The target was AP-1 complex subunit gamma-1 isoform X1 from Zeugodacus cucurbitae.

Target sequence: MDRNPQGPILTVLNKNDLLVQLVPVRRNDHLQIFMTTTNNSPTTLEEYICQAAVPRAFSLQMLSPSAMVLPPGGVITQELRVVSTSNAILRMRLRILYTVDGQLVVEQTEVTGFPDAALE

Starting minibinder sequence: SSNDNKFKLFVSNLELLVKKAKSKKEARKILIIFFAGYVKAIEEEGPEKFEKEIADDILSAGEKYFDLIKDSPEALDKLNAAKAAVKKALQ

Structure prediction before any mutation:
């Protein structure tokens, strides 16, 4: 019934057979963001770390990822929570770090298209 | 306010990941990736997108976890590289 309010799926990275998607869900007191990182490559990704930044008008909480190792076909899930103190439109800088065969990969992007994070 | 449009520091679950580490070796690898990631980001994005608050976050992590870092030449090397990158970006 009220299992998942309808937020758009945001594809924020689709590179090197790595797909990162955000599903924002509006809650009474915050914007809940479900992040999924899917490894469509034949290689295992290790030491997975996500970093995120929001403007000063927002507060961001990042919960632990489900894993830090991502085998082929695997998925990591991670939850973020955003609270707004204003009617500003949310935007986010997202940085994804991981290693492949001992080589560090860093990808950064800016994400828009979030629903209004202001509380009602 | 114009300051409300400026980005805050990057949030990472670094503290949680380090606490969940099963060994000092695992914790050190997490810290190595954290510092190396910032160095690579600064080099690729350029210093003009780098803010002082981000520099403070990097340095604070170095201080907080120095007991883990000091006994690992690789971790210490990455911390020192991050400090150097921060100093250059803030010139």
């Amino acid at each position: 019934m009220d299992r998942n309010p309808q937020g758009p799926i945001l594809t924020v990275l689709n590179k090197n057979d790595l797909l990162v998607q955000l599903v924002p869900v509006r809650r009474n007191d915050h914007l809940q963001i479900f992040m999924t990182t899917t490894n469509n490559s034949p290689t295992t990704l290790e030491e997975y770390i996500c970093q995120a930044a929001v403007p000063r008008a927002f507060s961001l909480q990042m919960l632990s990822p489900s894993a830090m190792v991502l085998p082929p076909g695997g998925v990591i899930t991670q939850e973020l929570r955003v609270v707004s103190t204003s009617n500003a439109i949310l935007r986010m800088r997202l940085r994804i770090l991981y290693t492949v065969d001992g080589q560090l990969v860093v990808e950064q992007t800016e994400v828009t298209g979030f629903p209004d994070a202001a509380l009602e | 306010s114009s300051n409300d449009n400026k980005f805050k520091l990057f949030v990472s679950n670094l503290e949680l990941l380090v606490k969940k580490a099963k060994s000092k070796k695992e914790a050190r690898k997490i810290l190595i990736i954290f510092f190396a990631g910032y160095v690579k980001a600064i080099e690729e994005e350029g210093p003009e997108k780098f803010e002082k608050e981000i520099a403070d976050d990097i340095l604070s992590a170095g201080e907080k976890y120095f007991d883990l870092i000091k006994d690992s030449p690789e971790a210490l090397d990455k911390l020192n590289a991050a400090k150097a990158a921060v100093k250059k970006a803030l010139q």

Nothing here was measured; all structures and outcomes are computed predictions.

As long as it carried E45I, the binder was predicted to underperform its parent, the starting design. Glu45, in the binder's second helix, had rested against target Gln108 and hydrogen-bonded to it. Isoleucine has no polar side-chain group to make that bond, a plausible cause of the loss, although the mutant could not be placed reliably on the target.

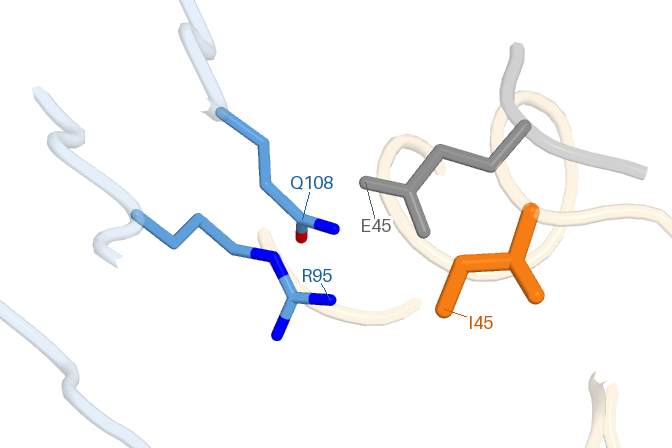
E45I overlaid on the parent's pose near target Arg95 and Gln108, with the old side chain gray, the new one orange and target residues blue. These views use one predicted model apiece and draw its polar contacts as dashes; a bond that most other predictions lack is treated as absent in the text.

The substitution N13I weakened predicted affinity. Asn13, in the binder's first helix, had lain against target Met62, whereas the mutant's binding mode was uncertain. A hydrophobic residue might seem a natural neighbor for methionine, but the result suggested that asparagine's shape or polar amide mattered more.

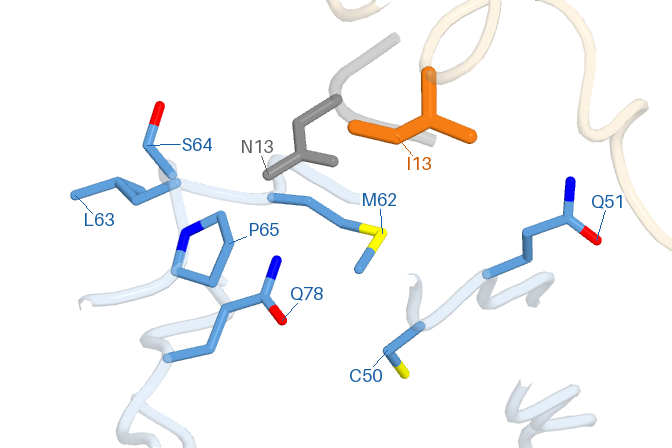
N13I with target residues including Cys50, Met62 and Gln78.

The V11L mutant was modelled as likely to bind more loosely than the parent. Val11, also in the first helix, had paired its backbone with target Ala52 and touched Leu60. The longer leucine may have disturbed this fit, but no dependable structure emerged to confirm it.

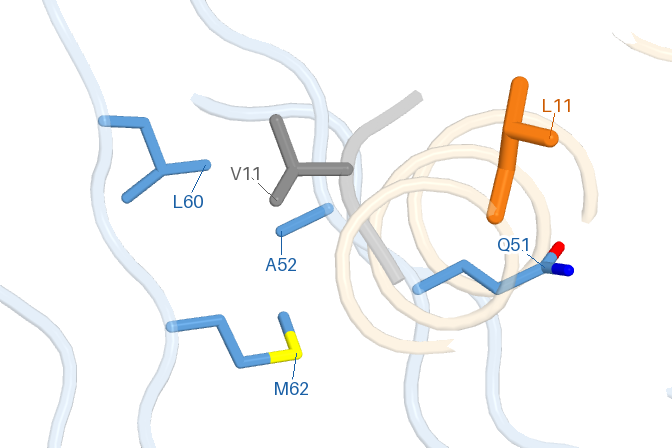
V11L overlaid on the parent's pose near target Ala52 and Leu60.

In terms of predicted binding, A36V was a step backward. Ala36, in the second helix, had only grazed target Leu104, and the mutant's position on the target was unresolved. So slight a contact did not explain the loss.

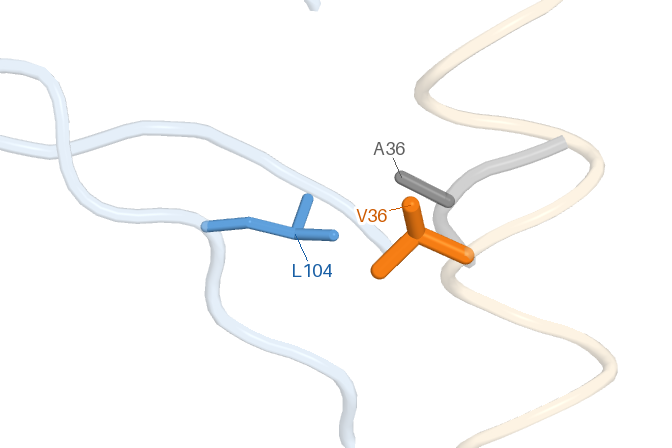
A36V beside target Leu104.

F10S was expected to raise affinity, and this mutant became the parent. Phe10, in the loop before the first helix, had covered target Gln51, Ala52, Ala53, Arg93 and Arg95. Ser10 instead paired its backbone with Ala52, lay against Leu60 and hydrogen-bonded to the Leu60 backbone, taking over the role of binder Val11.

Binder Ser12 and Asn13 gained hydrogen bonds to the target backbone at Met62 and Cys50, respectively, and binder Asp4 met target Ala57, while binder Lys8 lost its bond to target Phe58. Removing the bulky ring apparently let this segment shift into a better alignment with the target's exposed backbone.

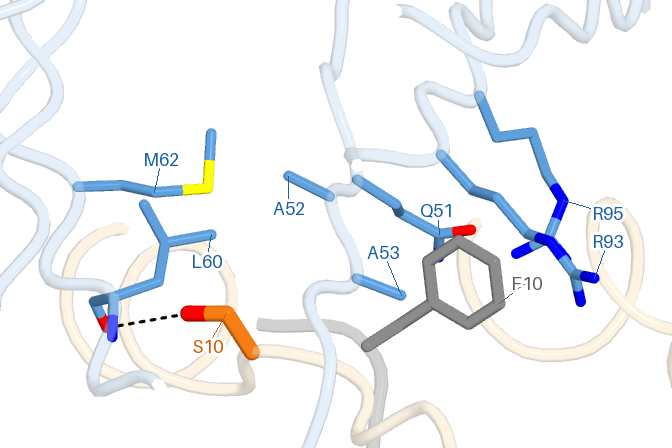
F10S with target residues including Ala52, Leu60, Arg93 and Arg95.

With E51N included, the binder was predicted to fall far short of its new parent. Glu51, in a binder loop, had made no consistent target contact, and the mutant had no well-defined binding mode. Losing a negative charge may have mattered, but the contacts offered no explanation.

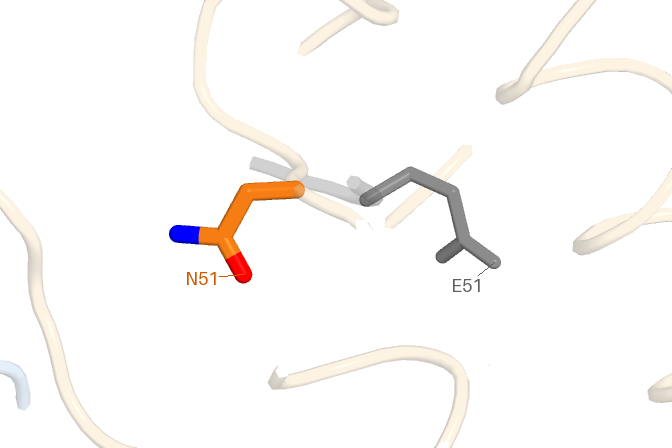
E51N overlaid on the parent's pose, with no target residue close enough to be drawn.

The substitution F7I greatly weakened predicted affinity. From the binder's strand, Phe7 had spanned target Ala53, Val54, Pro55, Arg91, Met92 and Arg93. The mutant could not be positioned with confidence. Isoleucine remained hydrophobic, but its smaller, branched side chain probably could not cover the same surface as the flat ring.

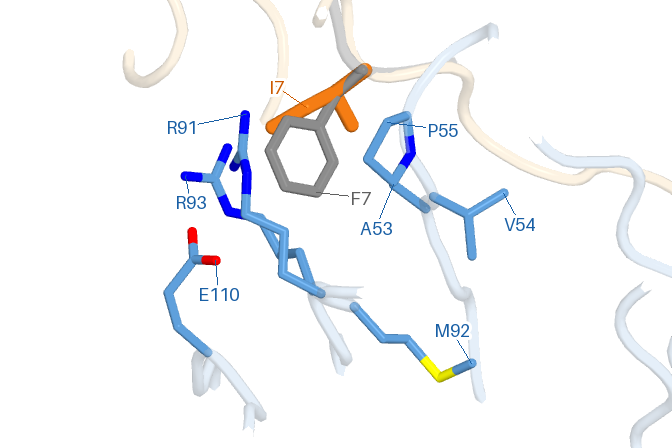
F7I with target residues including Ala53, Pro55, Arg91 and Arg93.

The N13E mutant was modelled as likely to bind far more loosely than the parent. Binder Asn13 had by now formed hydrogen bonds to target Gln78 and the Cys50 backbone while touching Met62; glutamate gave no reliable complex. Like isoleucine earlier, it lacked a side-chain hydrogen-bond donor, which suggested that the site favored a compact, neutral amide.

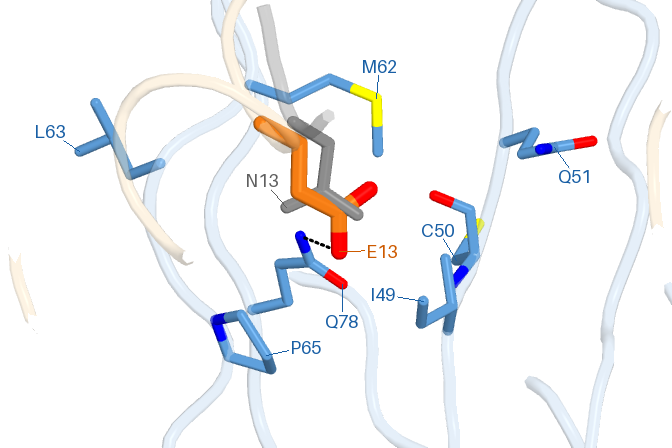
N13E with target residues including Cys50, Gln51, Met62 and Gln78.

In terms of predicted binding, E53F was a large step backward. Glu53, in the third helix, had formed a salt bridge with target Arg56 in the starting design but only brushed it in this parent. The mutant's placement was uncertain. Replacing a charge with an aromatic ring may have removed a longer-range attraction, though the marginal contact alone did not account for the loss.

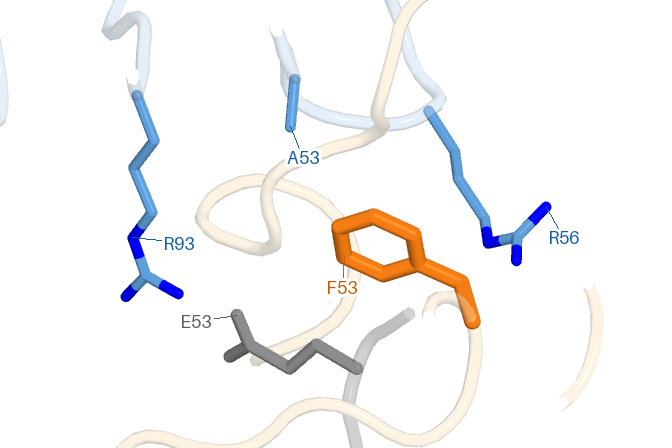
E53F overlaid on the parent's pose near target Ala53, Arg56 and Arg93.

L16N was expected to raise affinity greatly, and F10S+L16N became the parent. Leu16, in the first helix, had leaned on target Leu63 and Ser64. Asn16 instead hydrogen-bonded to the backbone of target Met62, extending the polar attachments made by binder Ser10, Ser12 and Asn13. An amide probably suited this exposed backbone better than a hydrocarbon did.

Elsewhere, binder Lys20, Ile30 and Ile33 gained contact with target Ser64, Met68 and Leu104, respectively, while binder Phe50 parted from target Arg95.

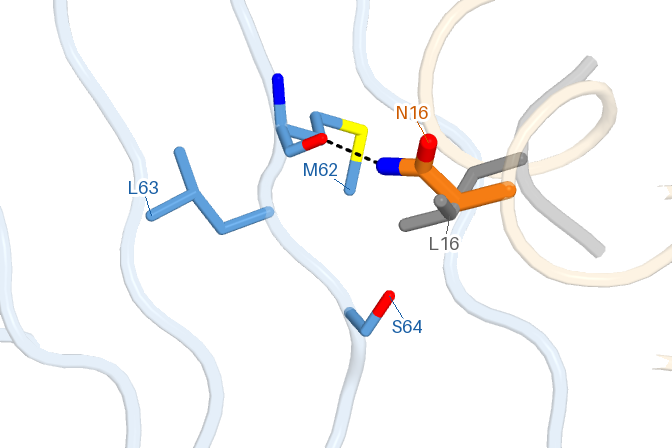
L16N with target Met62, Leu63 and Ser64.

When N13E was included in this new background, the binder was predicted to underperform the parent by a wide margin. Asn13 had kept its contacts with target Cys50, Met62 and Gln78, and glutamate again left the complex ill-defined. The nearby Asn16 evidently did not make a longer, charged side chain acceptable.

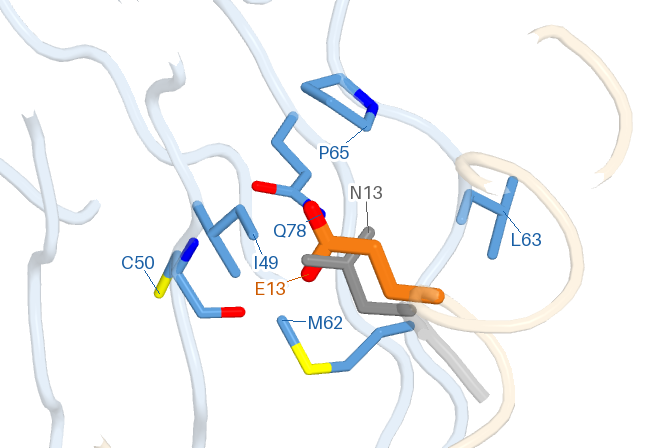
N13E with target residues including Ile49, Cys50, Met62 and Gln78.

The substitution K29Y sharply weakened predicted affinity. Lys29, in the second helix, had formed a salt bridge with target Glu47. Tyrosine still touched Glu47 and hydrogen-bonded to it, but a neutral hydroxyl was probably a poor replacement for a positive charge. The packing recently gained by binder Lys20, Ile30 and Ile33 also disappeared.

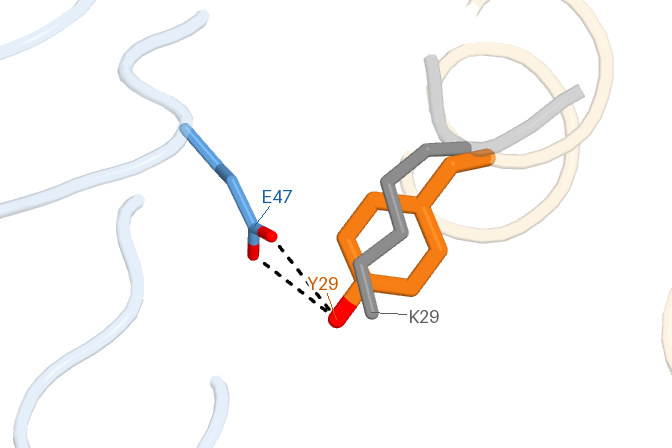
K29Y beside target Glu47.

The A36M mutant was modelled as likely to bind on par with the parent and was not kept. Methionine, like alanine, only skimmed target Leu104. Binder Phe50 gained contact with target Ala53 and Arg93, and binder Glu51 formed a salt bridge with target Arg95, perhaps offsetting the loss of the same packing that K29Y had removed. Because methionine was tolerated, size alone could not explain the earlier A36V result; valine's lower helix propensity or the different parent may have been responsible.

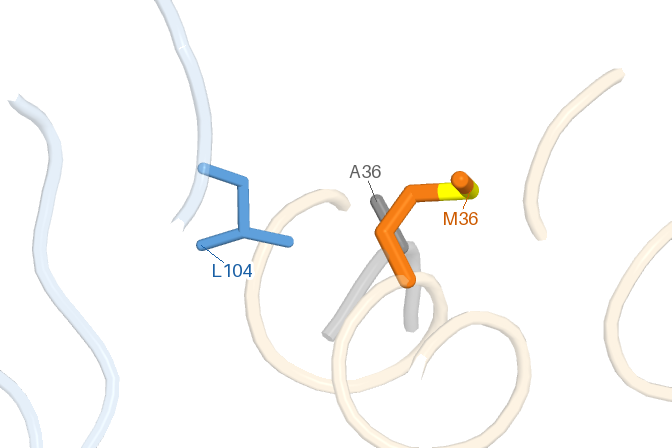
A36M beside target Leu104.

In terms of predicted binding, L17I was neither a gain nor a loss, and the parent was retained. Leu17, in the first helix, had touched target Ile49, Pro65 and Met68, whereas isoleucine reached only Met68. Binder Phe7, Lys20 and Ile30 also lost some packing. Compensation may have come from binder Glu48, which formed a salt bridge with target Arg93, and binder Phe50, which settled against target Ala53 and Arg93.

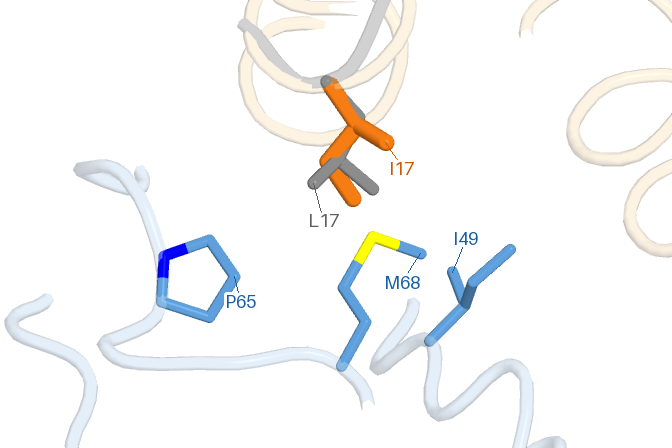
L17I with target Ile49, Pro65 and Met68.

A41V was expected to lower affinity greatly. Ala41, in the second helix, had sat against target Arg95; valine kept that contact and also reached Val106. Binder Tyr38 and Glu51 gained packing too, but binder Glu45 lost its salt bridge with target Arg95, and binder Ile30 and Ile33 lost contact with target Met68 and Leu104, respectively. The added bulk may have displaced a closely seated helix.

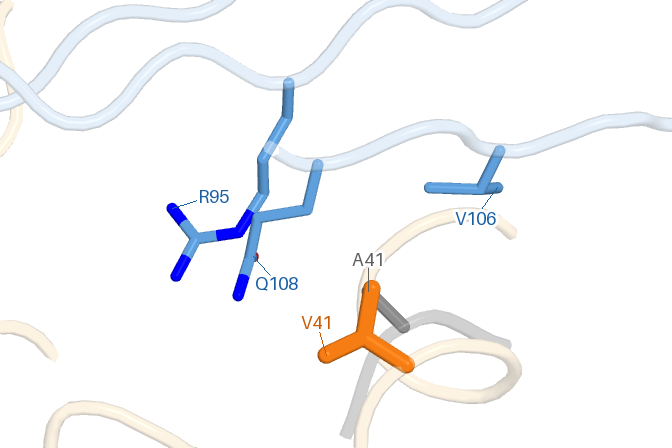
A41V with target Arg95, Val106 and Gln108.

With I33V in place, the binder was predicted to track the parent closely, and the substitution was not carried forward. Ile33, in the second helix, had contacted target Glu47, Ile49, Leu97 and Leu104. Valine kept all but Leu104, which apparently preserved enough of the hydrophobic fit. Binder Lys29 lost its packing against target Glu47 but not its salt bridge.

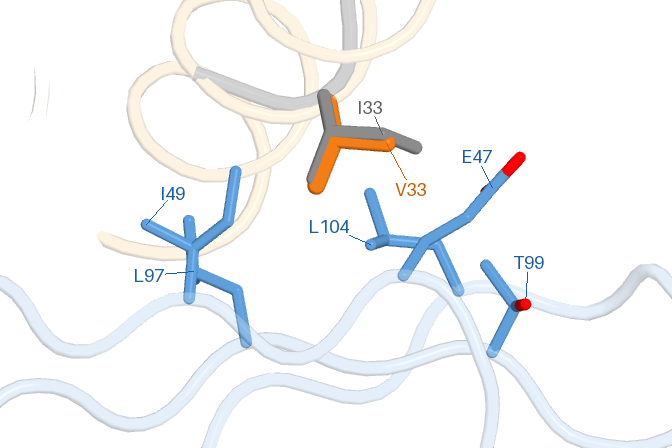
I33V with target residues including Glu47, Ile49, Leu97 and Leu104.

The best design overall was F10S+L16N, which had a confidently modelled interface and was predicted to bind far better than the starting design.

Final sequence: SSNDNKFKLSVSNLENLVKKAKSKKEARKILIIFFAGYVKAIEEEGPEKFEKEIADDILSAGEKYFDLIKDSPEALDKLNAAKAAVKKALQ

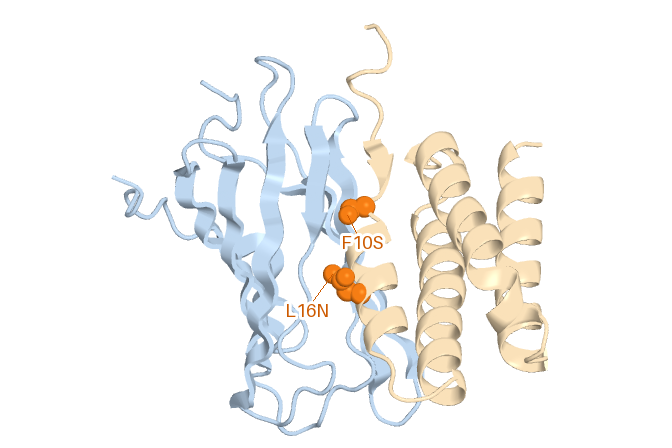
The final complex, with the target pale blue, the binder pale orange and the F10S and L16N side chains as orange spheres.

For this target, the predictions favored a binder that hydrogen-bonded extensively to its backbone. Binder Asp4, Lys6 and Lys8 paired with the target stretch from Val54 to Ala57, while Ser10, Ser12, Asn13 and Asn16 engaged target Cys50, Ala52, Leu60 and Met62. Compact, neutral polar residues were preferred at binder positions 10, 13 and 16. Around them, the models favored an aromatic ring at position 7, a positive charge at 29 facing target Glu47, a small side chain at 41, and glutamate at 45 beside target Arg95 and Gln108. Hydrophobic binder positions 17 and 33 tolerated conservative substitutions.

The predictions argued against isoleucine at binder position 7, isoleucine or glutamate at 13, bulky hydrophobic residues at 10 or 16, tyrosine at 29, and valine at 36 or 41. They also favored keeping binder Glu51 and Glu53, even in parents where those residues scarcely met the target.